Side-chain replacements in a minibinder against an SCP2 domain

The target is an SCP2 sterol-binding domain-containing protein from Paracoccaceae.

Target sequence: MSEMVKAGVKALRKKVGDRKFDGSVRFVIRDEGSIRIDENGVSIDDSDAEVTLTASVDTFRGIIEGKVKPATAFMTGRLKVDGSMGTAMKLAGLLG

Starting binder: NEPKKKIEYLIKLDKKLLKFQKYVKKKTDDEEIIRRTKKVVSKIQKIQNRKSRRLVKKLAEELQ

In silico complex, binder last:
Amino acid sequence: MSEMVKAGVKALRKKVGDRKFDGSVRFVIRDEGSIRIDENGVSIDDSDAEVTLTASVDTFRGIIEGKVKPATAFMTGRLKVDGSMGTAMKLAGLLG
Amino acid sequence: NEPKKKIEYLIKLDKKLLKFQKYVKKKTDDEEIIRRTKKVVSKIQKIQNRKSRRLVKKLAEELQ
């Protein structure tokens, strides 16, 4: 049970709003859990997706709070991208 | 700008890979073909993601 995962879902739902994301993203927060973003919104779900993004709690928190740019985390290896980079960039543009 | 255009090409190729994977899933129920397709797509995606990291780093350096 993770308070960070619950907080992350709330923050991401606020950013996404009523928009339908055309794709699927699984955000894995190390040692906490997984968040899924797809056309149905944001949920706690560990299902396979077009892209899986993996980060530590600190990196995820920094991204959600706007203190860490996702591109910077990717460049420095703090955000691991497995699968579709195009889908990942599409999400970044939506949240931006 | 050369790195920006290269990133755009990688994103277009990524979209084609996703469309190809969806096409295969629609054309067959053969689990072996679907599994092999996923393996090929994943290999290509890993190469593309490595290139993307290098290109993003170059863009960041040029902006400095």

Every structure and binding outcome here is a computed prediction, and nothing has been measured.

1. Problem: The first mutant changes Q to K at position 45, in the binder's second helix, where glutamine rests against target G83. Is it predicted to bind worse than the starting design, our baseline? Solution: Yes, far worse. No reliable bound arrangement emerges, perhaps because a longer, charged side chain is hard to accommodate so near the target's backbone.

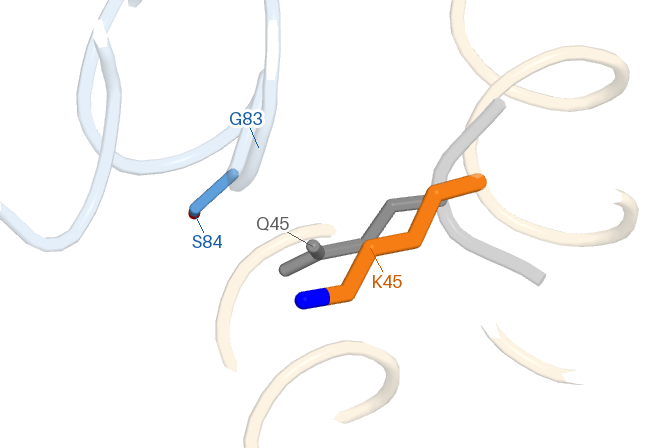
Q to K at position 45 beside target G83 and S84, with the old side chain gray, the new one orange and target residues blue. Throughout, dashed lines are the polar contacts of just the one model drawn; only those that persist from model to model count as bonds in the text.

2. Problem: Take K to N at position 22, in the first helix, and K to R at position 57, in the second. Only the latter has a steady partner, target M75. Is there any predicted benefit? Solution: No benefit and no harm, so the baseline stays. Arginine keeps the contact and hydrogen-bonds to the M75 backbone, an addition that apparently counts for little.

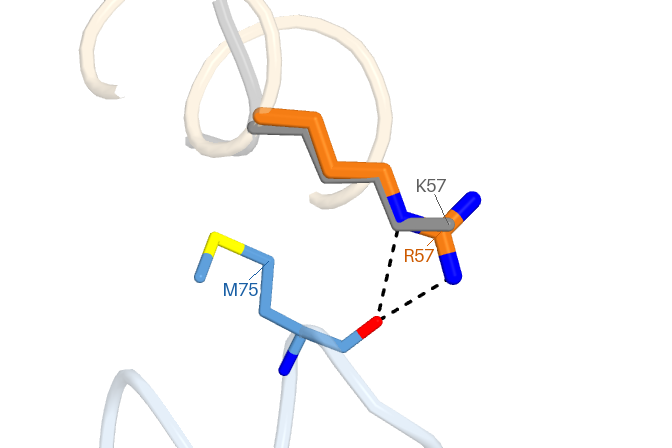
K to R at position 57, with target M75.

3. Problem: Consider V to M at position 56, where the second-helix valine touches target M75. Does the mutant gain or lose predicted affinity? Solution: It gains a great deal and becomes the baseline. Methionine reaches both F74 and M75, so its longer, flexible chain probably covers this hydrophobic patch better. Binder I11 also gains contact with target M85 and G86, and binder R53 with target M75.

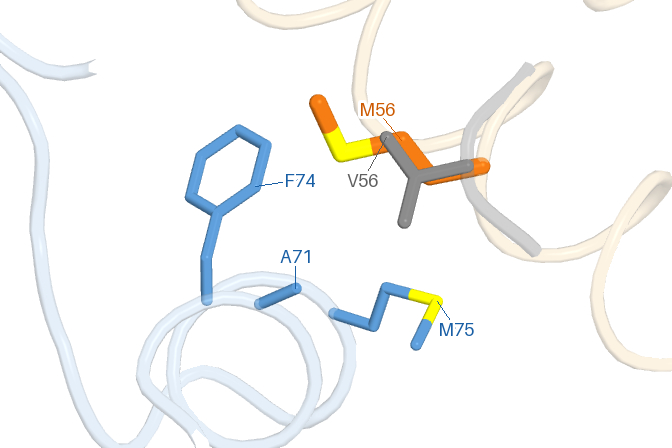
V to M at position 56, with target A71, F74 and M75.

4. Problem: Combine I to Y at position 11, L to I at position 18 and R to D at position 53. In the first helix, I11 touches target M85, G86 and M89, and L18 touches target E50 and S84. In the second, R53 lies against target F74 and M75, hydrogen-bonding to the F74 backbone. Where does predicted binding stand? Solution: Far behind the baseline, with no dependable pose. Added bulk, altered branching or reversed charge could each be responsible.

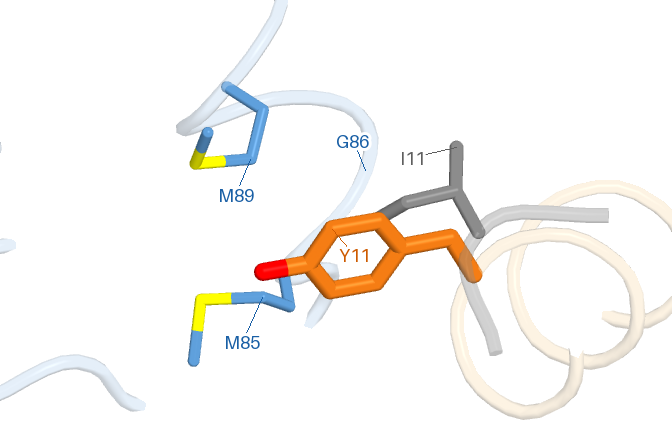
I to Y at position 11, with target M85, G86 and M89.

5. Problem: Try D to V at position 14 and L to D at position 18. Binder D14, in the first helix, hydrogen-bonds to target S84 and the G86 backbone, while binder L18 meets target E50 and S84. Is predicted binding worse? Solution: Yes, much worse, and the binder's placement becomes uncertain. Valine's side chain cannot hydrogen-bond, and the new aspartate may repel target E50, but these effects cannot be separated.

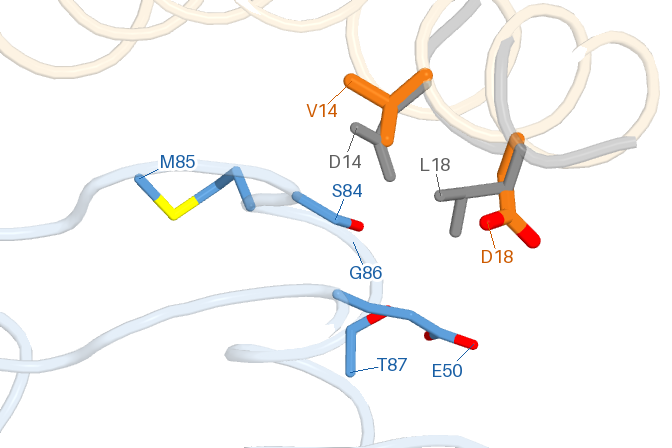
D to V at position 14 and L to D at position 18, laid onto the baseline pose near target E50, S84 and G86.

6. Problem: Make M to L at position 56, K to I at position 57 and K to E at position 58. Binder M56 touches target F74 and M75, binder K57 touches M75, and binder K58 has no steady partner. Any predicted benefit? Solution: None; the set is a liability. Those contacts persist, and binder R53 even adds a hydrogen bond to the target M75 backbone, so the contacts leave the loss unexplained.

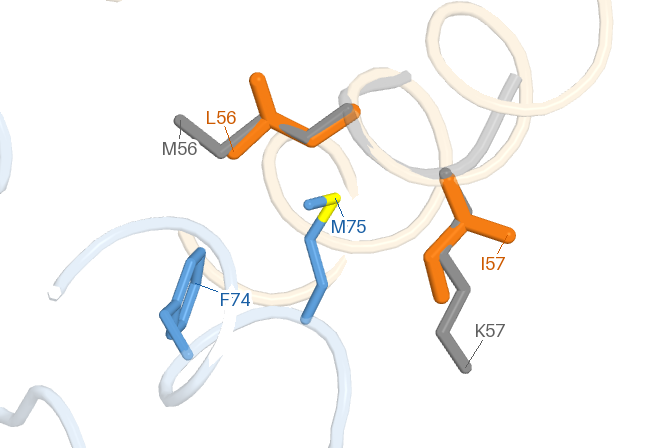
M to L at position 56 and K to I at position 57, with target F74 and M75.

7. Problem: Pair I to L at position 11 with K to I at position 57. The former site touches target M85, G86 and M89, the latter target M75. Is predicted affinity gained or lost? Solution: It is gained, and both replacements enter the baseline. Leucine meets M85 and M89, and isoleucine stays on M75. Binder D14 and R53 add hydrogen bonds to the backbones of target M85 and M75, respectively. The helices may sit more snugly, though neither replacement earns the credit alone.

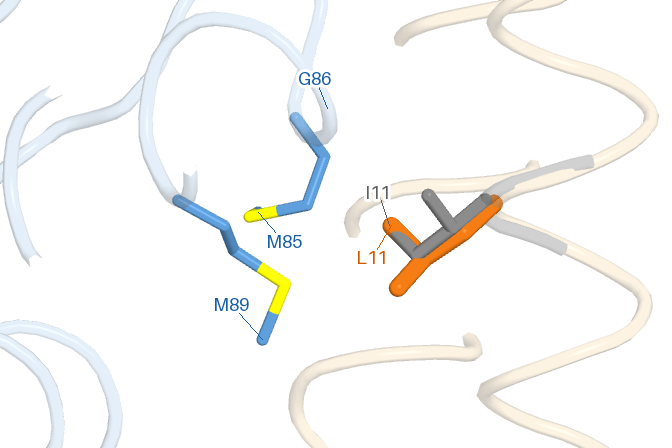
I to L at position 11, with target M85, G86 and M89.

8. Problem: Take M to L at position 56, which now touches target F74, M75 and M89, and I to E at position 57, which touches M75. Where does this mutant stand in predicted binding? Solution: Far behind the baseline. Leucine misses M89, and binder R53 loses its bond to the target M75 backbone. Glutamate still meets M75, but its charge probably suits that nonpolar neighbor poorly. Either replacement may contribute.

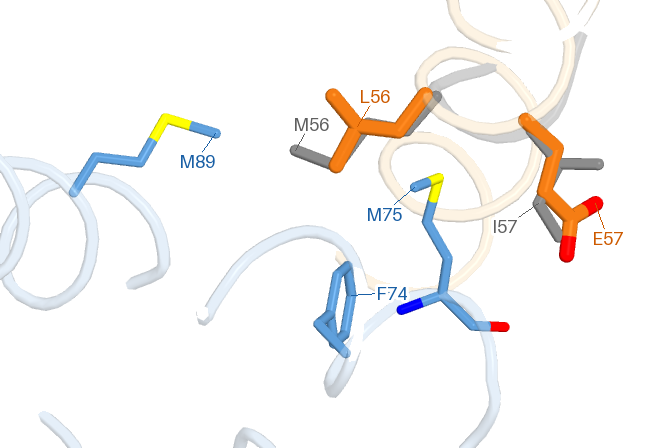
M to L at position 56 and I to E at position 57, with target F74, M75 and M89.

9. Problem: Combine L to F at position 11, L to V at position 18 and I to T at position 57. These sites touch target M85 and M89, E50 and S84, and M75, respectively. Is the mutant predicted to bind worse? Solution: Yes, it is worse. Phenylalanine keeps both methionines, but valine loses S84, threonine only grazes M75, and binder D14 loses its bond to the target M85 backbone. The smaller side chains may leave the interface looser.

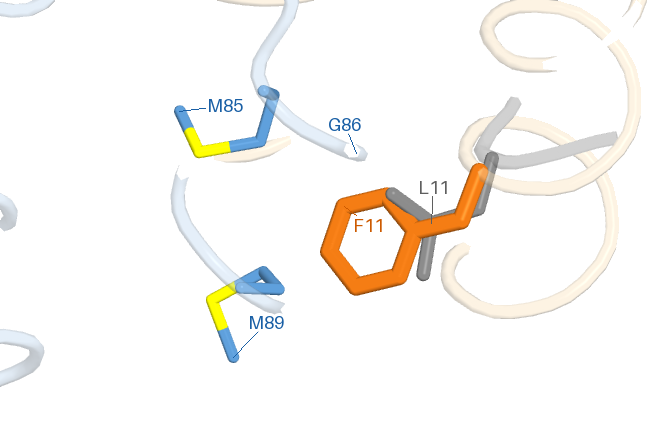
L to F at position 11, with target M85, G86 and M89.

10. Problem: Now L to F at position 11 accompanies L to G at position 18 and S to A at position 52. Binder L11 touches target M85 and M89, and binder L18 touches target E50 and S84; the second-helix serine currently lacks a steady partner. Any predicted benefit? Solution: None; this is a large liability. Phenylalanine retains only M89, glycine loses contact, and alanine merely brushes target F74. Binder D14 loses its bond to the target M85 backbone, and binder K22 its salt bridge to target E50. Glycine may also destabilize the helix.

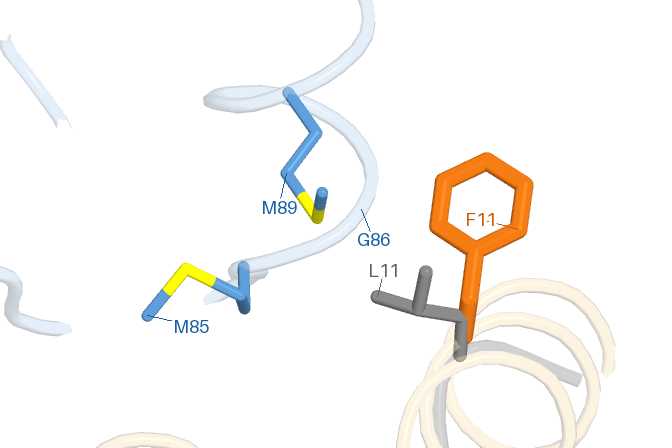
L to F at position 11, beside target M85, G86 and M89.

11. Problem: Consider N to Y at position 49. This second-helix asparagine hydrogen-bonds to the backbone of target V81 and G83 and touches M85. Does predicted affinity rise or fall? Solution: It falls sharply. Tyrosine lies against target F74 and V81 without those bonds, and binder L11 loses target M85. The site seems to need a compact polar group that can pair with backbone.

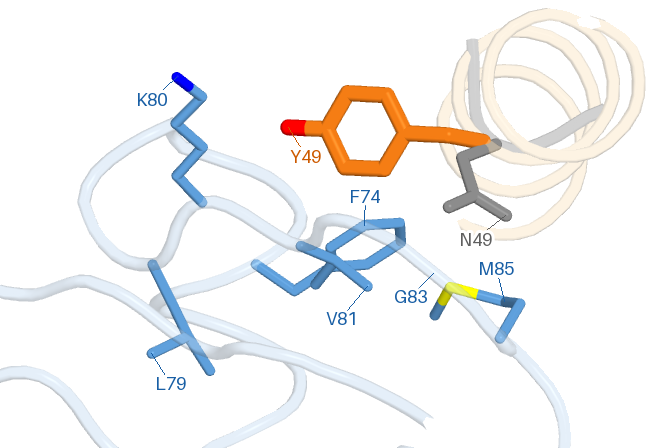
N to Y at position 49, with target F74, V81, G83 and M85.

12. Problem: Try M to F at position 56, where methionine meets target F74, M75 and M89. Where does the prediction place this mutant? Solution: Behind the baseline. Phenylalanine has the same partners, so contacts alone give no explanation. A rigid ring may conform to the patch less well than methionine.

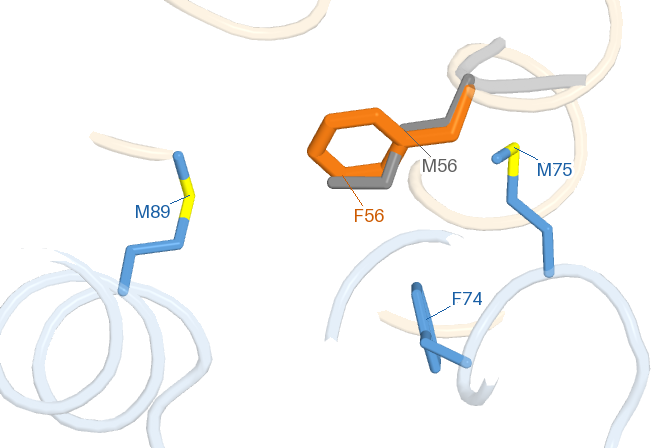
M to F at position 56, with target F74, M75 and M89.

13. Problem: Make A to K at position 60, late in the second helix, where alanine just brushes target M75. Is predicted binding worse? Solution: No, it is about equivalent, and the baseline stays. Lysine also only skims M75, suggesting that this position lies at the rim with room to spare.

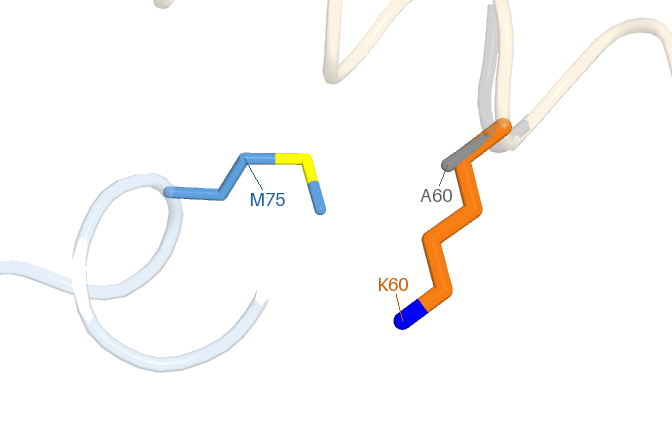
A to K at position 60, with target M75.

14. Problem: Combine L to M at position 11, D to G at position 14 and Q to T at position 45. The leucine touches target M85 and M89, the aspartate bonds to target S84 and the M85 and G86 backbone, and the glutamine meets target G83. Any predicted benefit? Solution: None; the mutant fares far worse and has no trustworthy pose. Removing the aspartate's hydrogen bonds is a plausible cause, though it is not isolated here.

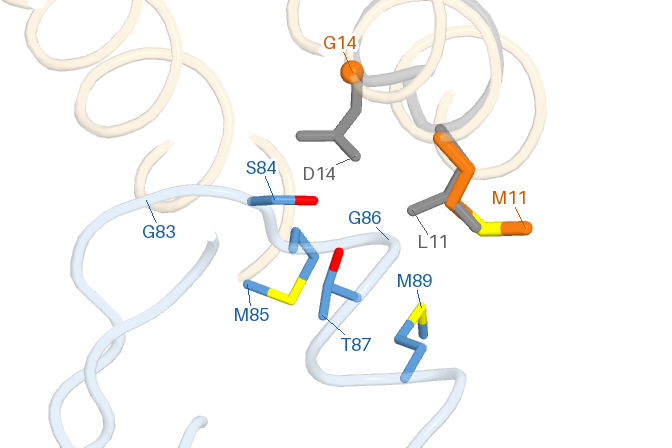
L to M at position 11 and D to G at position 14, laid onto the baseline pose near target S84, M85, G86 and M89.

15. Problem: Take L to I at position 13 and Q to I at position 21, in the first helix, with S to I at position 52. None of the old residues steadily touches the target. Is predicted affinity gained or lost? Solution: It is gained, and all three join the baseline. Binder I52 reaches target M85, while the other two remain out of contact. Binder M56 picks up target A71, although binder K22 loses its salt bridge to target E50. Added hydrophobic packing at position 52 is a likely but unproven reason.

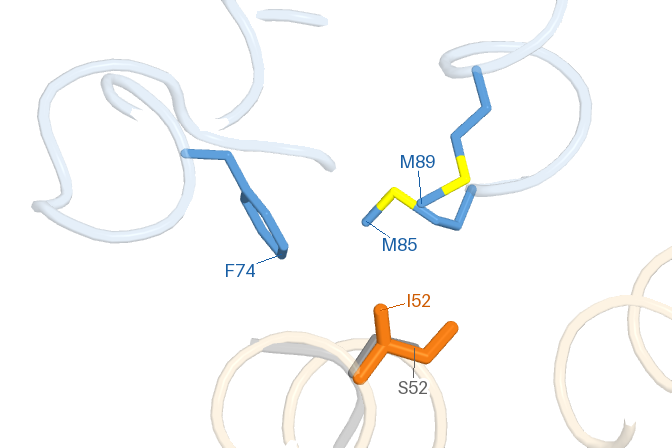
S to I at position 52, with target F74, M85 and M89.

16. Problem: Consider D to E at position 14, where aspartate hydrogen-bonds to target S84 and the M85 and G86 backbone. Where does predicted binding stand? Solution: Behind the baseline. Glutamate keeps the bonds to S84 and G86 but loses the one to M85. With charge unchanged, the extra length probably misplaces the carboxylate.

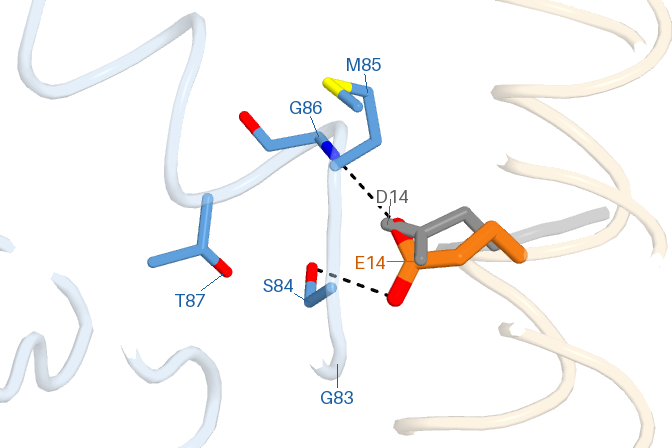
D to E at position 14, with target S84, M85 and G86.

17. Problem: Combine D to N at position 14, L to A at position 18 and N to G at position 49. The aspartate bonds to target S84, M85 and G86, the leucine touches target E50 and S84, and the original asparagine bonds to the target G83 backbone and touches M85. Is predicted binding worse? Solution: Yes, by a wide margin, and no convincing complex emerges. Disturbing several anchors together probably removes too much support.

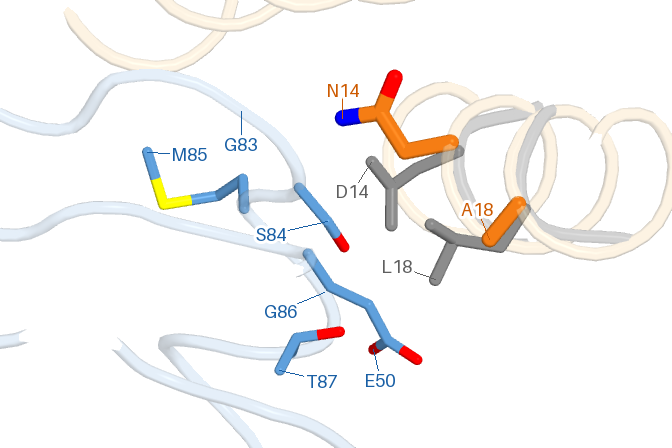
D to N at position 14 and L to A at position 18, laid onto the baseline pose near target E50, S84, M85 and G86.

18. Problem: Try K to H at position 46, a second-helix site without a steady target partner. Any predicted benefit? Solution: Neither benefit nor harm, so the baseline stays. Histidine makes no lasting contact either, which probably explains the tolerance.

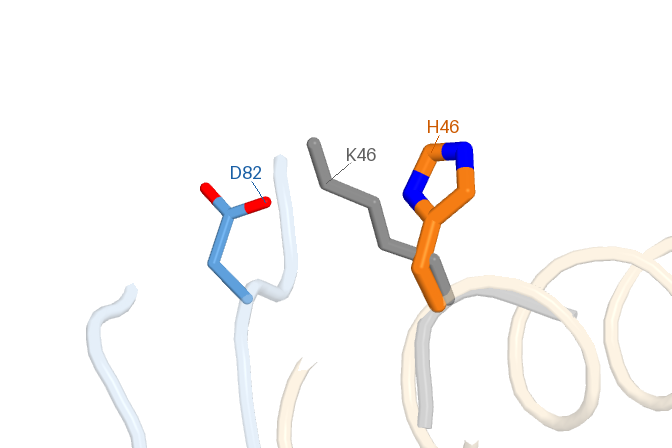
K to H at position 46, with target D82.

The best design overall carries L11, I13, I21, I52, M56 and I57. It is predicted to bind far better than the start, with a confidently modelled interface.

Final binder: NEPKKKIEYLLKIDKKLLKFIKYVKKKTDDEEIIRRTKKVVSKIQKIQNRKIRRLMIKLAEELQ

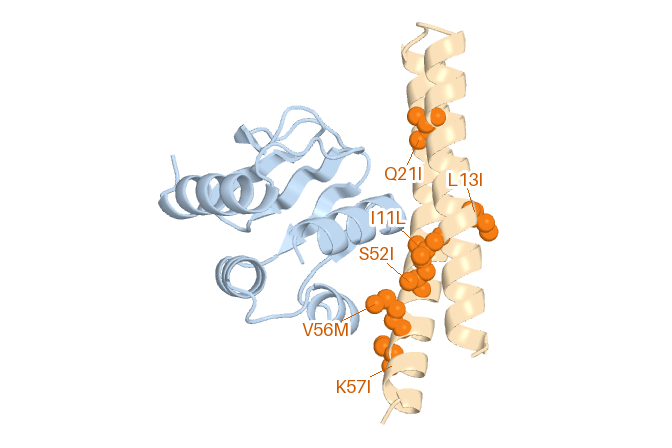
The final complex, with the target pale blue, the binder pale orange and side chains that differ from the start as orange spheres.

The predictions favor a binder that covers the target's hydrophobic surface at F74, M75, M85 and M89 with nonaromatic, nonpolar side chains. The clearest case is methionine at binder position 56, which beats both valine and phenylalanine. Leucine at 11 and isoleucine at 52 and 57 fit the same picture, although each arrives alongside other replacements.

Around target G83 to G86, the predictions favor compact hydrogen-bonding groups: aspartate at binder position 14 and asparagine at 49, with glutamine at 45 resting on G83. They also support keeping binder L18 against target E50 and S84, and binder R53 against target F74 and M75, though only through combined replacements. Binder K38 forms a salt bridge with target D48 whose value is untested, while binder positions 46 and 60 tolerate the replacements tried.

The predictions argue against lengthening or removing the aspartate at 14, placing aromatic rings at 49 or 56, or putting lysine at 45. More tentatively, they disfavor shrinking the leucine at 18, using leucine at 56, or introducing acidic side chains at 18, 53 or 57.